A nanobody against a DUF3052 domain-containing protein

The nanobody covered a stretch of β-sheet on the target, a DUF3052 domain-containing protein from the Terrabacteria group, along with parts of the neighbouring helices and loops. This surface mixed lysines and arginines with small hydrophobic patches. All complexes described here were modelled, so each binding outcome is a prediction rather than a measurement.

Target sequence: MSPERVYDKPVIDKLGVFPGARVAVMGVADPDFRAALEAHTQDITDGAPLPGTDLIFLAADSLAELASLGELERALKPNGAIWVVSRKGKAATIRDVDVIGAAKAAGLVDNKVVAFSPTHTALRLVIPRARRPATARR

Starting nanobody: EVQLVESGGGVVQPGRSLRLSCAASGFDISEYSTHWVRQAPGKGLEWIGNIMYKSTTKYNPSLKSLVTISRDDSTNTLYLQMNSLRAEDTAIYYCARVDDEDTELDYWGKGTLVTVSS

Folding the sequences together gives this model.
Amino acid sequence: MSPERVYDKPVIDKLGVFPGARVAVMGVADPDFRAALEAHTQDITDGAPLPGTDLIFLAADSLAELASLGELERALKPNGAIWVVSRKGKAATIRDVDVIGAAKAAGLVDNKVVAFSPTHTALRLVIPRARRPATARR
Amino acid sequence: EVQLVESGGGVVQPGRSLRLSCAASGFDISEYSTHWVRQAPGKGLEWIGNIMYKSTTKYNPSLKSLVTISRDDSTNTLYLQMNSLRAEDTAIYYCARVDDEDTELDYWGKGTLVTVSS
């Protein structure tokens, strides 16, 4: 008997957006994403994140656009995430290894990828558990 | 619920090949890094390798020439191909997935036993 088919759920759920999440959106202009995000939370900042942000969505298609990861990490809750949203396929101008390298330089690790849209991929960056205060774990 | 179920173990003769399967449920195997790890009798855990986004693989250098990791997204299944098996490859073989919070392996299958014996 074959295993169950691949588990499938909406992109917004795969991105870990939960009701009332504090979210920063930095250059991600996808209207379907925006509508789905607004259906889940009103705590949305366009641009630089507020302290204690749960999720940061950062559009980046160059190494220069990744330069702020260390600064962004400081606004993030310890169990929060930065999603780097970049073009995929023939339109891509950076690769996943470029994002992973910039993340490592900022003290972050990647742990998930999501097909954000037909044209974009999203790579999830988190603060390693070893760098988090023990009391900040959920 | 995240679940991982290994299969394909058994008794094989030295020099033979064996393909192990890991059926995943509760998550999309293409979205996470998944790993093969083994434990020989009386020994510690030994990392075999992983398969990452876009099917990029990485292997333990000591096993690189003997193993291949692949996956089938349509069946949500991870595979381990092992070639030229030796008695020292006798172990319980586990598949594992990284945690949602970082890169630690928090989700493990029960394992499948491979015994390489004449």

Residues are numbered sequentially along each chain, not by an antibody scheme. Each step altered the baseline, meaning the best design up to that point, and was judged against it.

1. D99E+E101L+D106I changed three CDR3 acids. Asp99 had salt-bridged target Arg129, Glu101 had done the same with target Arg132, and Asp106 had no stable contact. The variant was predicted to bind far worse and could not be placed reliably on the target. Losing negative charge near the arginines may have contributed.

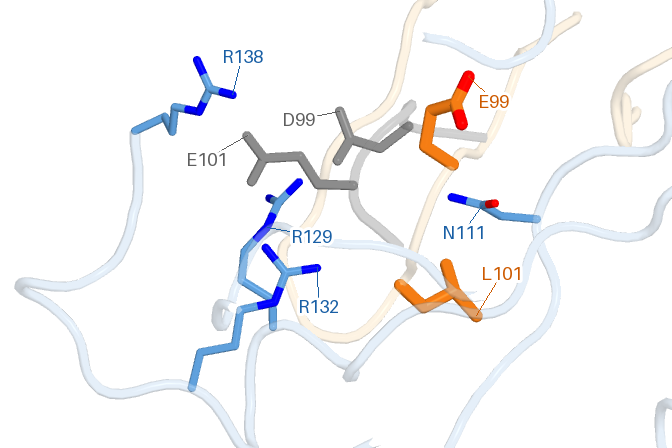
E101L and D99E laid onto the baseline pose, with old side chains gray, new ones orange, and target Asn111, Arg129, Arg132 and Arg138 blue. The close-ups each come from a single predicted structure, whose polar contacts are dashed; the description keeps to bonds found in a majority of the models.

2. G26E+S30N+D99G altered CDR1 and CDR3. Gly26 and Ser30 had grazed target Tyr7 and Val113, respectively, while Asp99 had its Arg129 bridge and a backbone hydrogen bond to target Asn111. The changes were predicted to improve binding and entered the baseline. Glu26 made a backbone hydrogen bond to Tyr7, Asn30 stayed peripheral, and Gly99 only brushed Asn111. Glycine may have let CDR3 settle more comfortably, though its effect was not isolated.

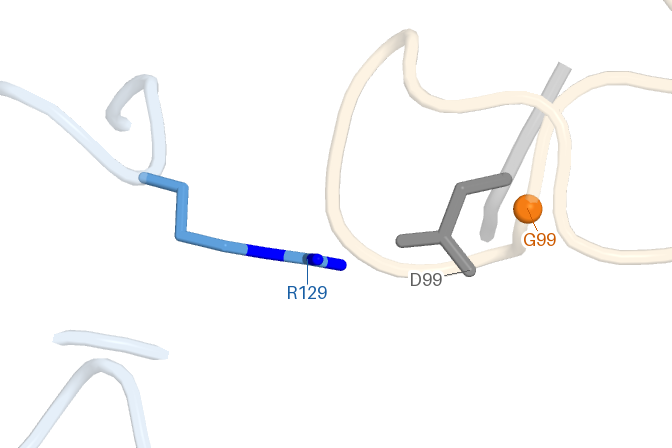
D99G beside target Arg129.

3. E26Y+F27T+Y32R fell within CDR1. Glu26 had bonded to target Tyr7, Phe27 had skimmed it, and Tyr32 had packed against and hydrogen-bonded to target Lys112. Much weaker binding was predicted, with no dependable pose. Arginine in place of a ring that lay against lysine plausibly introduced repulsion.

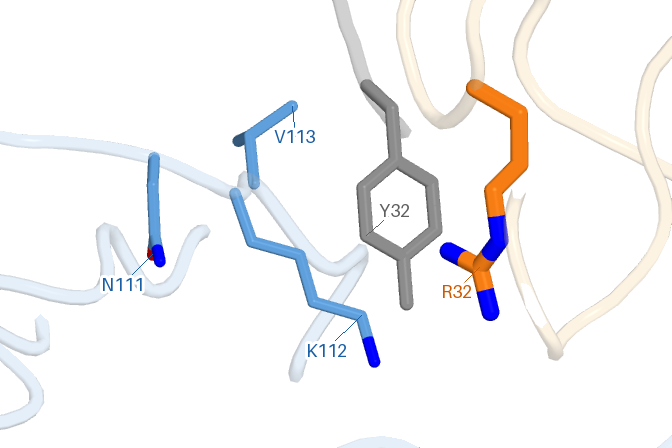
Y32R with target Asn111, Lys112 and Val113.

4. E31Y+Y32K+M52R spanned CDR1 and CDR2. Glu31 had salt-bridged target Lys14 and paired backbones with target Val113, Tyr32 had lain against Lys112, and Met52 had grazed target Asp110. The set was predicted to diminish binding greatly, and its placement was uncertain. Removing an acid and adding two bases probably suited this lysine-bearing surface poorly.

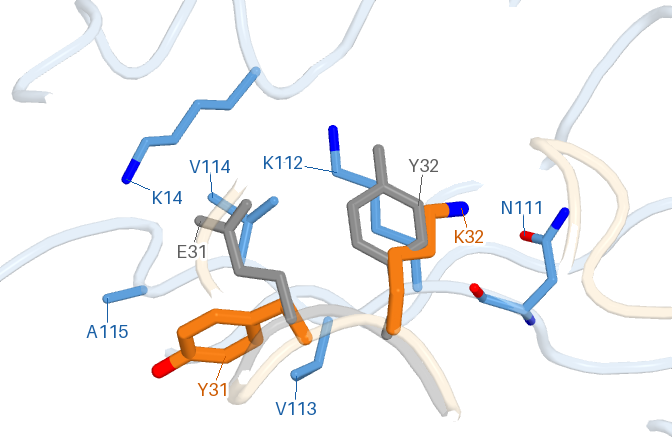
E31Y and Y32K laid onto the baseline pose near target Lys14, Lys112 and Val113.

5. N30S+K54S+V98H touched all three CDRs. Lys54 had formed a salt bridge with target Asp96, while Asn30 and Val98 had only light contact with target Val113 and Asn111. This variant was predicted to bind far more weakly and gave no trustworthy complex. The lost charge pair or an awkward histidine at the base of CDR3 could have been responsible.

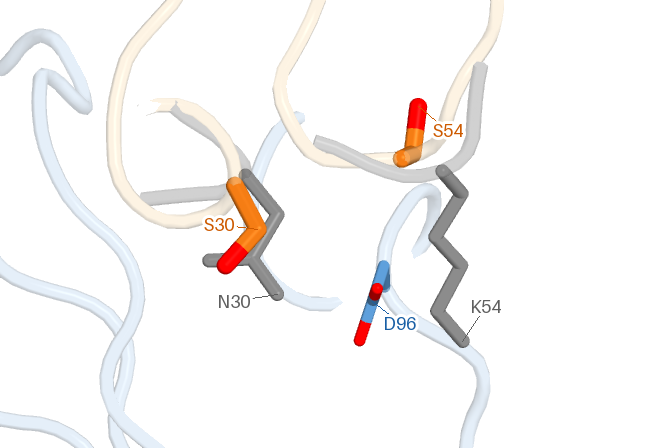
K54S and N30S laid onto the baseline pose, with target Asp96.

6. D102T replaced a CDR3 aspartate that had packed against and salt-bridged target Arg129, with its backbone bonded to target Asn111. The change was predicted to impair binding. Threonine kept the packing and the backbone bond but lost the bridge, and binder Glu101 lost its bridge to Arg132. The charge at 102 therefore appeared useful.

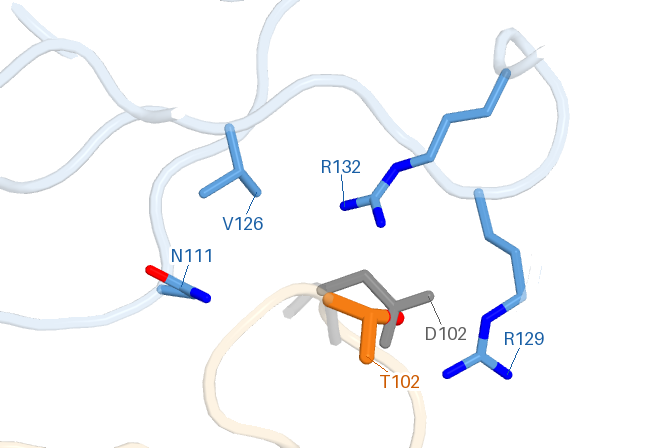
D102T among target Asn111, Val126, Arg129 and Arg132.

7. F27V+Y53K+D106G included CDR2's Tyr53, which had hydrogen-bonded to target Asp110 and the adjoining backbone while resting on target Asn111, Lys112, Val113 and Leu123. Phe27 had skimmed Tyr7, and Asp106 bridged Arg129 in this baseline. Binding was predicted to be far worse, and no reliable pose emerged. Lysine probably could not reproduce the ring's broad fit against the sheet, although the other changes may have mattered too.

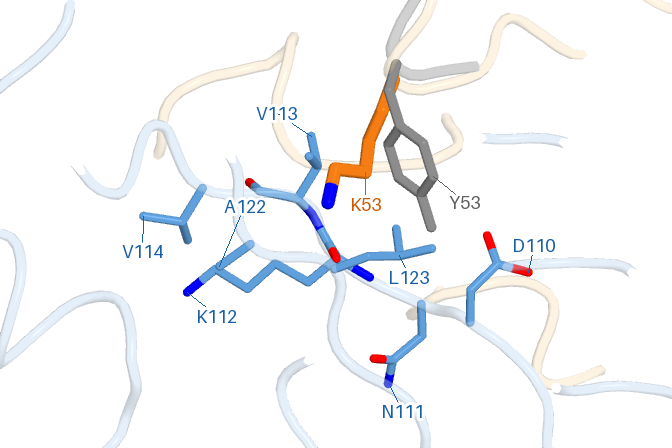
Y53K laid onto the baseline pose, with target Asp110, Asn111, Lys112, Val113 and Leu123.

8. D102H exchanged the aspartate paired with target Arg129 for a larger, mostly neutral ring. The variant was predicted to bind more weakly. Histidine still lay against Arg129 and kept the backbone bond to Asn111, but salt bridges from binder positions 101, 102 and 106 disappeared. As with threonine, packing seemed unable to make up for the charge.

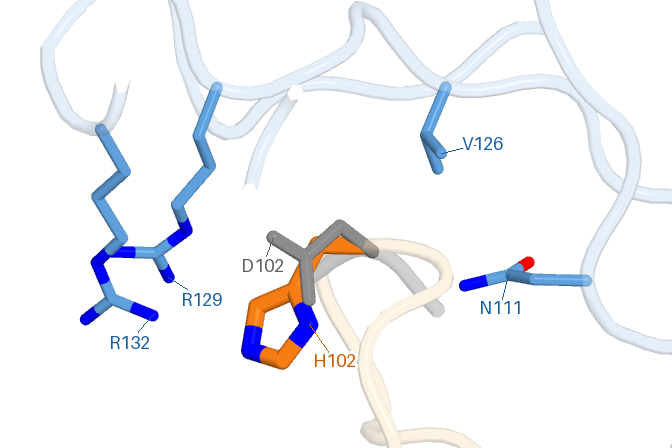
D102H with target Asn111, Val126, Arg129 and Arg132.

9. D28L+Y32G+G99Q affected CDR1 and CDR3. Asp28 had salt-bridged target Lys14, Tyr32 had held target Lys112, and Gly99 had brushed Asn111. The combination was predicted to impair binding severely, leaving the pose unresolved. CDR1 had given up side chains that engaged both lysines, a likely cause, and glutamine may also have crowded CDR3.

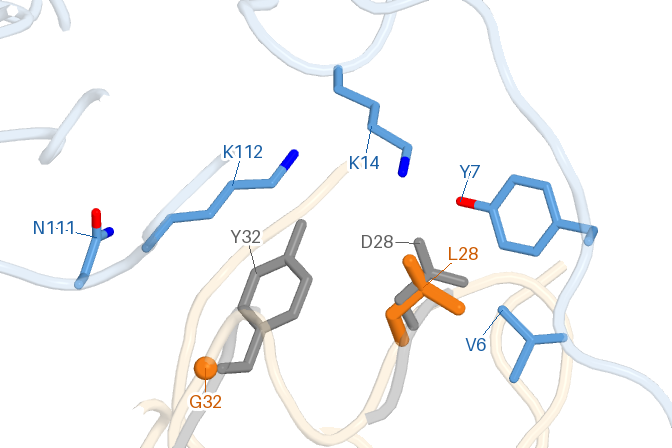
D28L and Y32G laid onto the baseline pose near target Tyr7, Lys14 and Lys112.

10. E26G+K54A+D102T replaced residues that had bonded to target Tyr7, Asp96 and Arg129, respectively. The result was predicted to bind much worse. Gly26 kept the backbone bond to Tyr7, but Ala54 made no lasting contact and Thr102 retained only its backbone bond to Asn111. The drop exceeded that for D102T alone, perhaps because the Asp96 bridge was also gone.

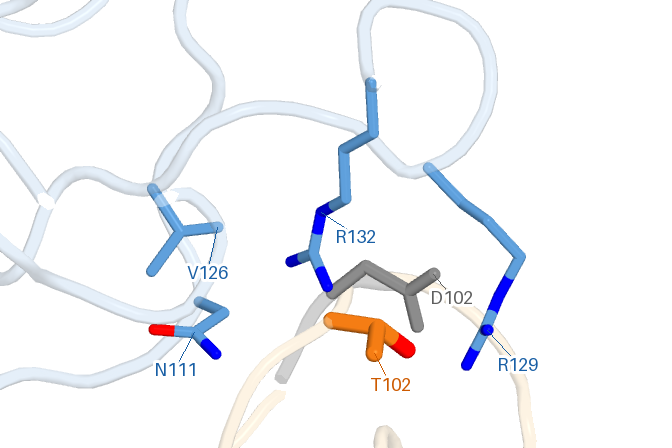
D102T near target Asn111, Val126, Arg129 and Arg132.

11. N30M+E31M+E101N altered the lightly engaged Asn30 and two acids. Glu31 had bridged target Lys14 and nestled against target Lys112 and Val113, while Glu101 had bridged Arg132. The changes were predicted to diminish binding sharply, and the complex could not be modelled with confidence. Methionine's inability to pair with Lys14 was one plausible cause.

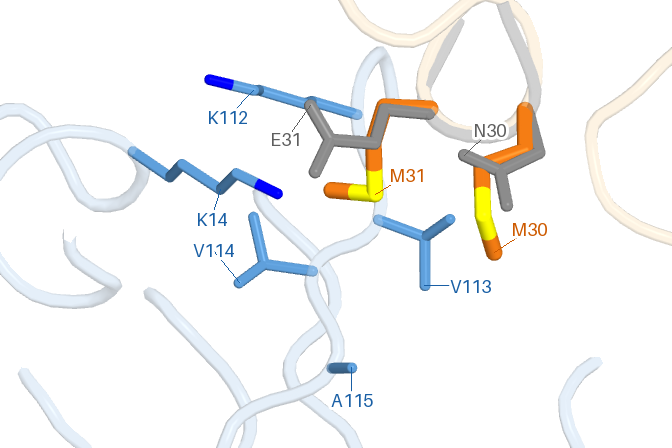
E31M and N30M laid onto the baseline pose by target Lys14, Lys112 and Val113.

12. D102E lengthened the acid that bridged target Arg129 by one methylene. This was predicted to weaken binding greatly. Yet glutamate kept the bridge, the packing and the backbone bond, and binder Tyr53 gained packing against Asp110. The contacts did not explain the result, though the longer chain may have strained the loop.

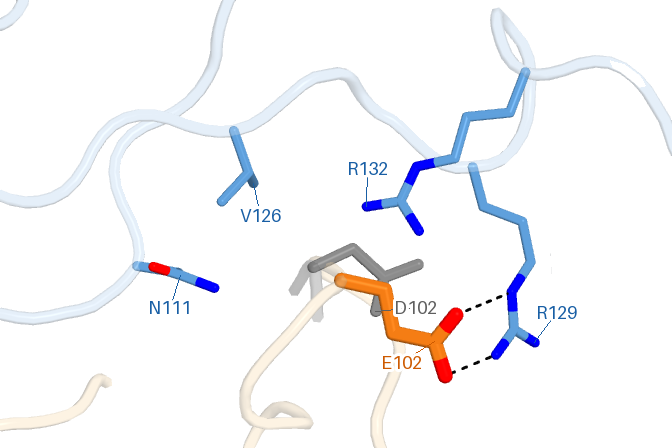
D102E alongside target Asn111, Val126, Arg129 and Arg132.

13. T34M+E101Y changed a CDR1 threonine with no stable target contact and the CDR3 glutamate that held target Arg132 by a salt bridge and a backbone hydrogen bond. The pair was predicted to boost binding and was carried forward. Tyr101 kept the backbone bond and lay against target Asn79 and Arg138, while binder Asp100 gained a bridge to target Arg124. The ring's packing may have outweighed the lost charge, but Met34, still off the interface, could have helped indirectly.

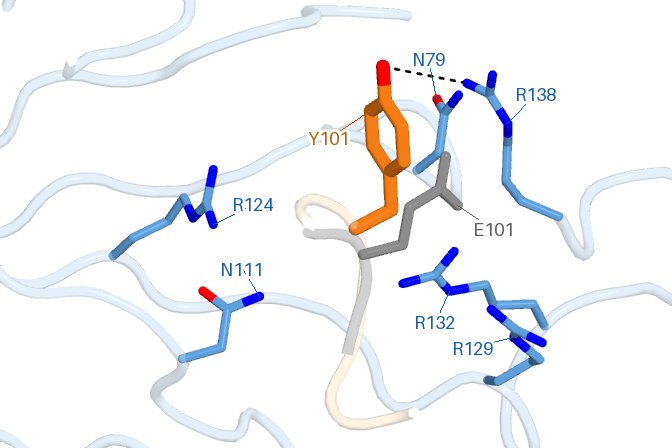
E101Y with target Asn79, Arg124, Arg132 and Arg138.

14. T103S removed a methyl group from a CDR3 residue that rested on target Val109. The variant was predicted to bind worse. Serine still touched Val109, but binder Asp100 lost its bridge to Arg124. Threonine's branched side chain may have steadied the loop or covered the valine better.

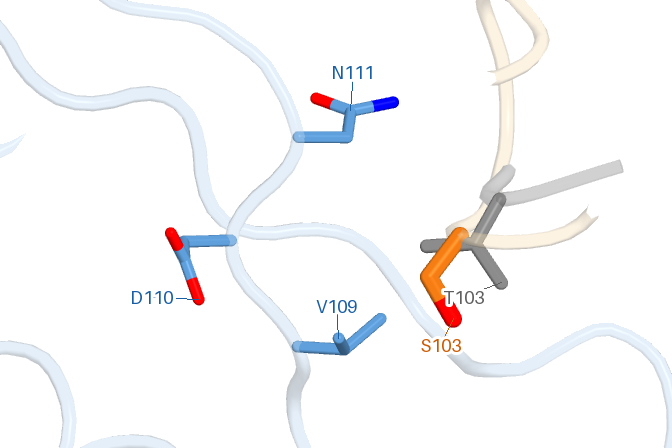
T103S beside target Val109, Asp110 and Asn111.

15. D106A removed an acid near the end of CDR3 that had bridged target Arg129. The variant was predicted to bind more tightly and became the baseline. Alanine made no persistent contact, so the contacts alone did not account for the gain. With binder Asp102 and Glu104 also at Arg129, removing an acid may have eased repulsion within the loop.

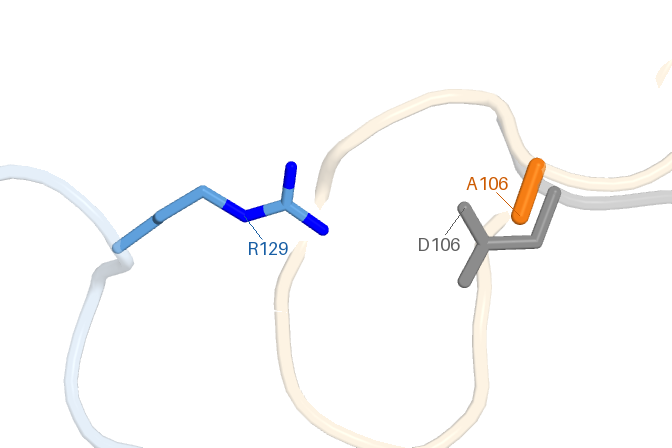
D106A and target Arg129.

The best design overall carried G26E+S30N+T34M+D99G+E101Y+D106A. It was predicted to bind far better than the starting nanobody, with a confidently modelled interface.

Final nanobody: EVQLVESGGGVVQPGRSLRLSCAASEFDINEYSMHWVRQAPGKGLEWIGNIMYKSTTKYNPSLKSLVTISRDDSTNTLYLQMNSLRAEDTAIYYCARVGDYDTELAYWGKGTLVTVSS

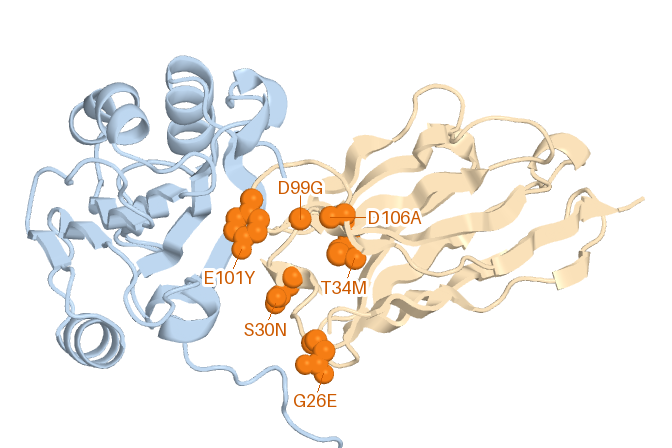
The final complex, with the target pale blue, the binder pale orange and side chains that differ from the start as orange spheres.

The predictions favored a binder that laid aromatic rings on the target's sheet and matched the charges around it. In the final model, binder Tyr32 held target Lys112, and binder Tyr53 engaged the strand from Asp110 to Val113. The binder's Asp28 and Glu31 paired with target Lys14, and its Lys54 with target Asp96. These five positions were only changed in combinations, so their individual weights remained uncertain.

In CDR3, single changes supported aspartate specifically at 102, facing target Arg129, and threonine over serine at 103, facing target Val109. They also favored alanine over aspartate at 106, so not every salt bridge was worth keeping. Binder Asp100 paired with target Arg124, flanked by a flexible Gly99 and an aromatic Tyr101 that each arrived alongside other changes. The predictions argued against replacing Tyr32 or Tyr53, stripping the acids facing Lys14, placing positive charge beside the target's lysines, or neutralizing or lengthening Asp102.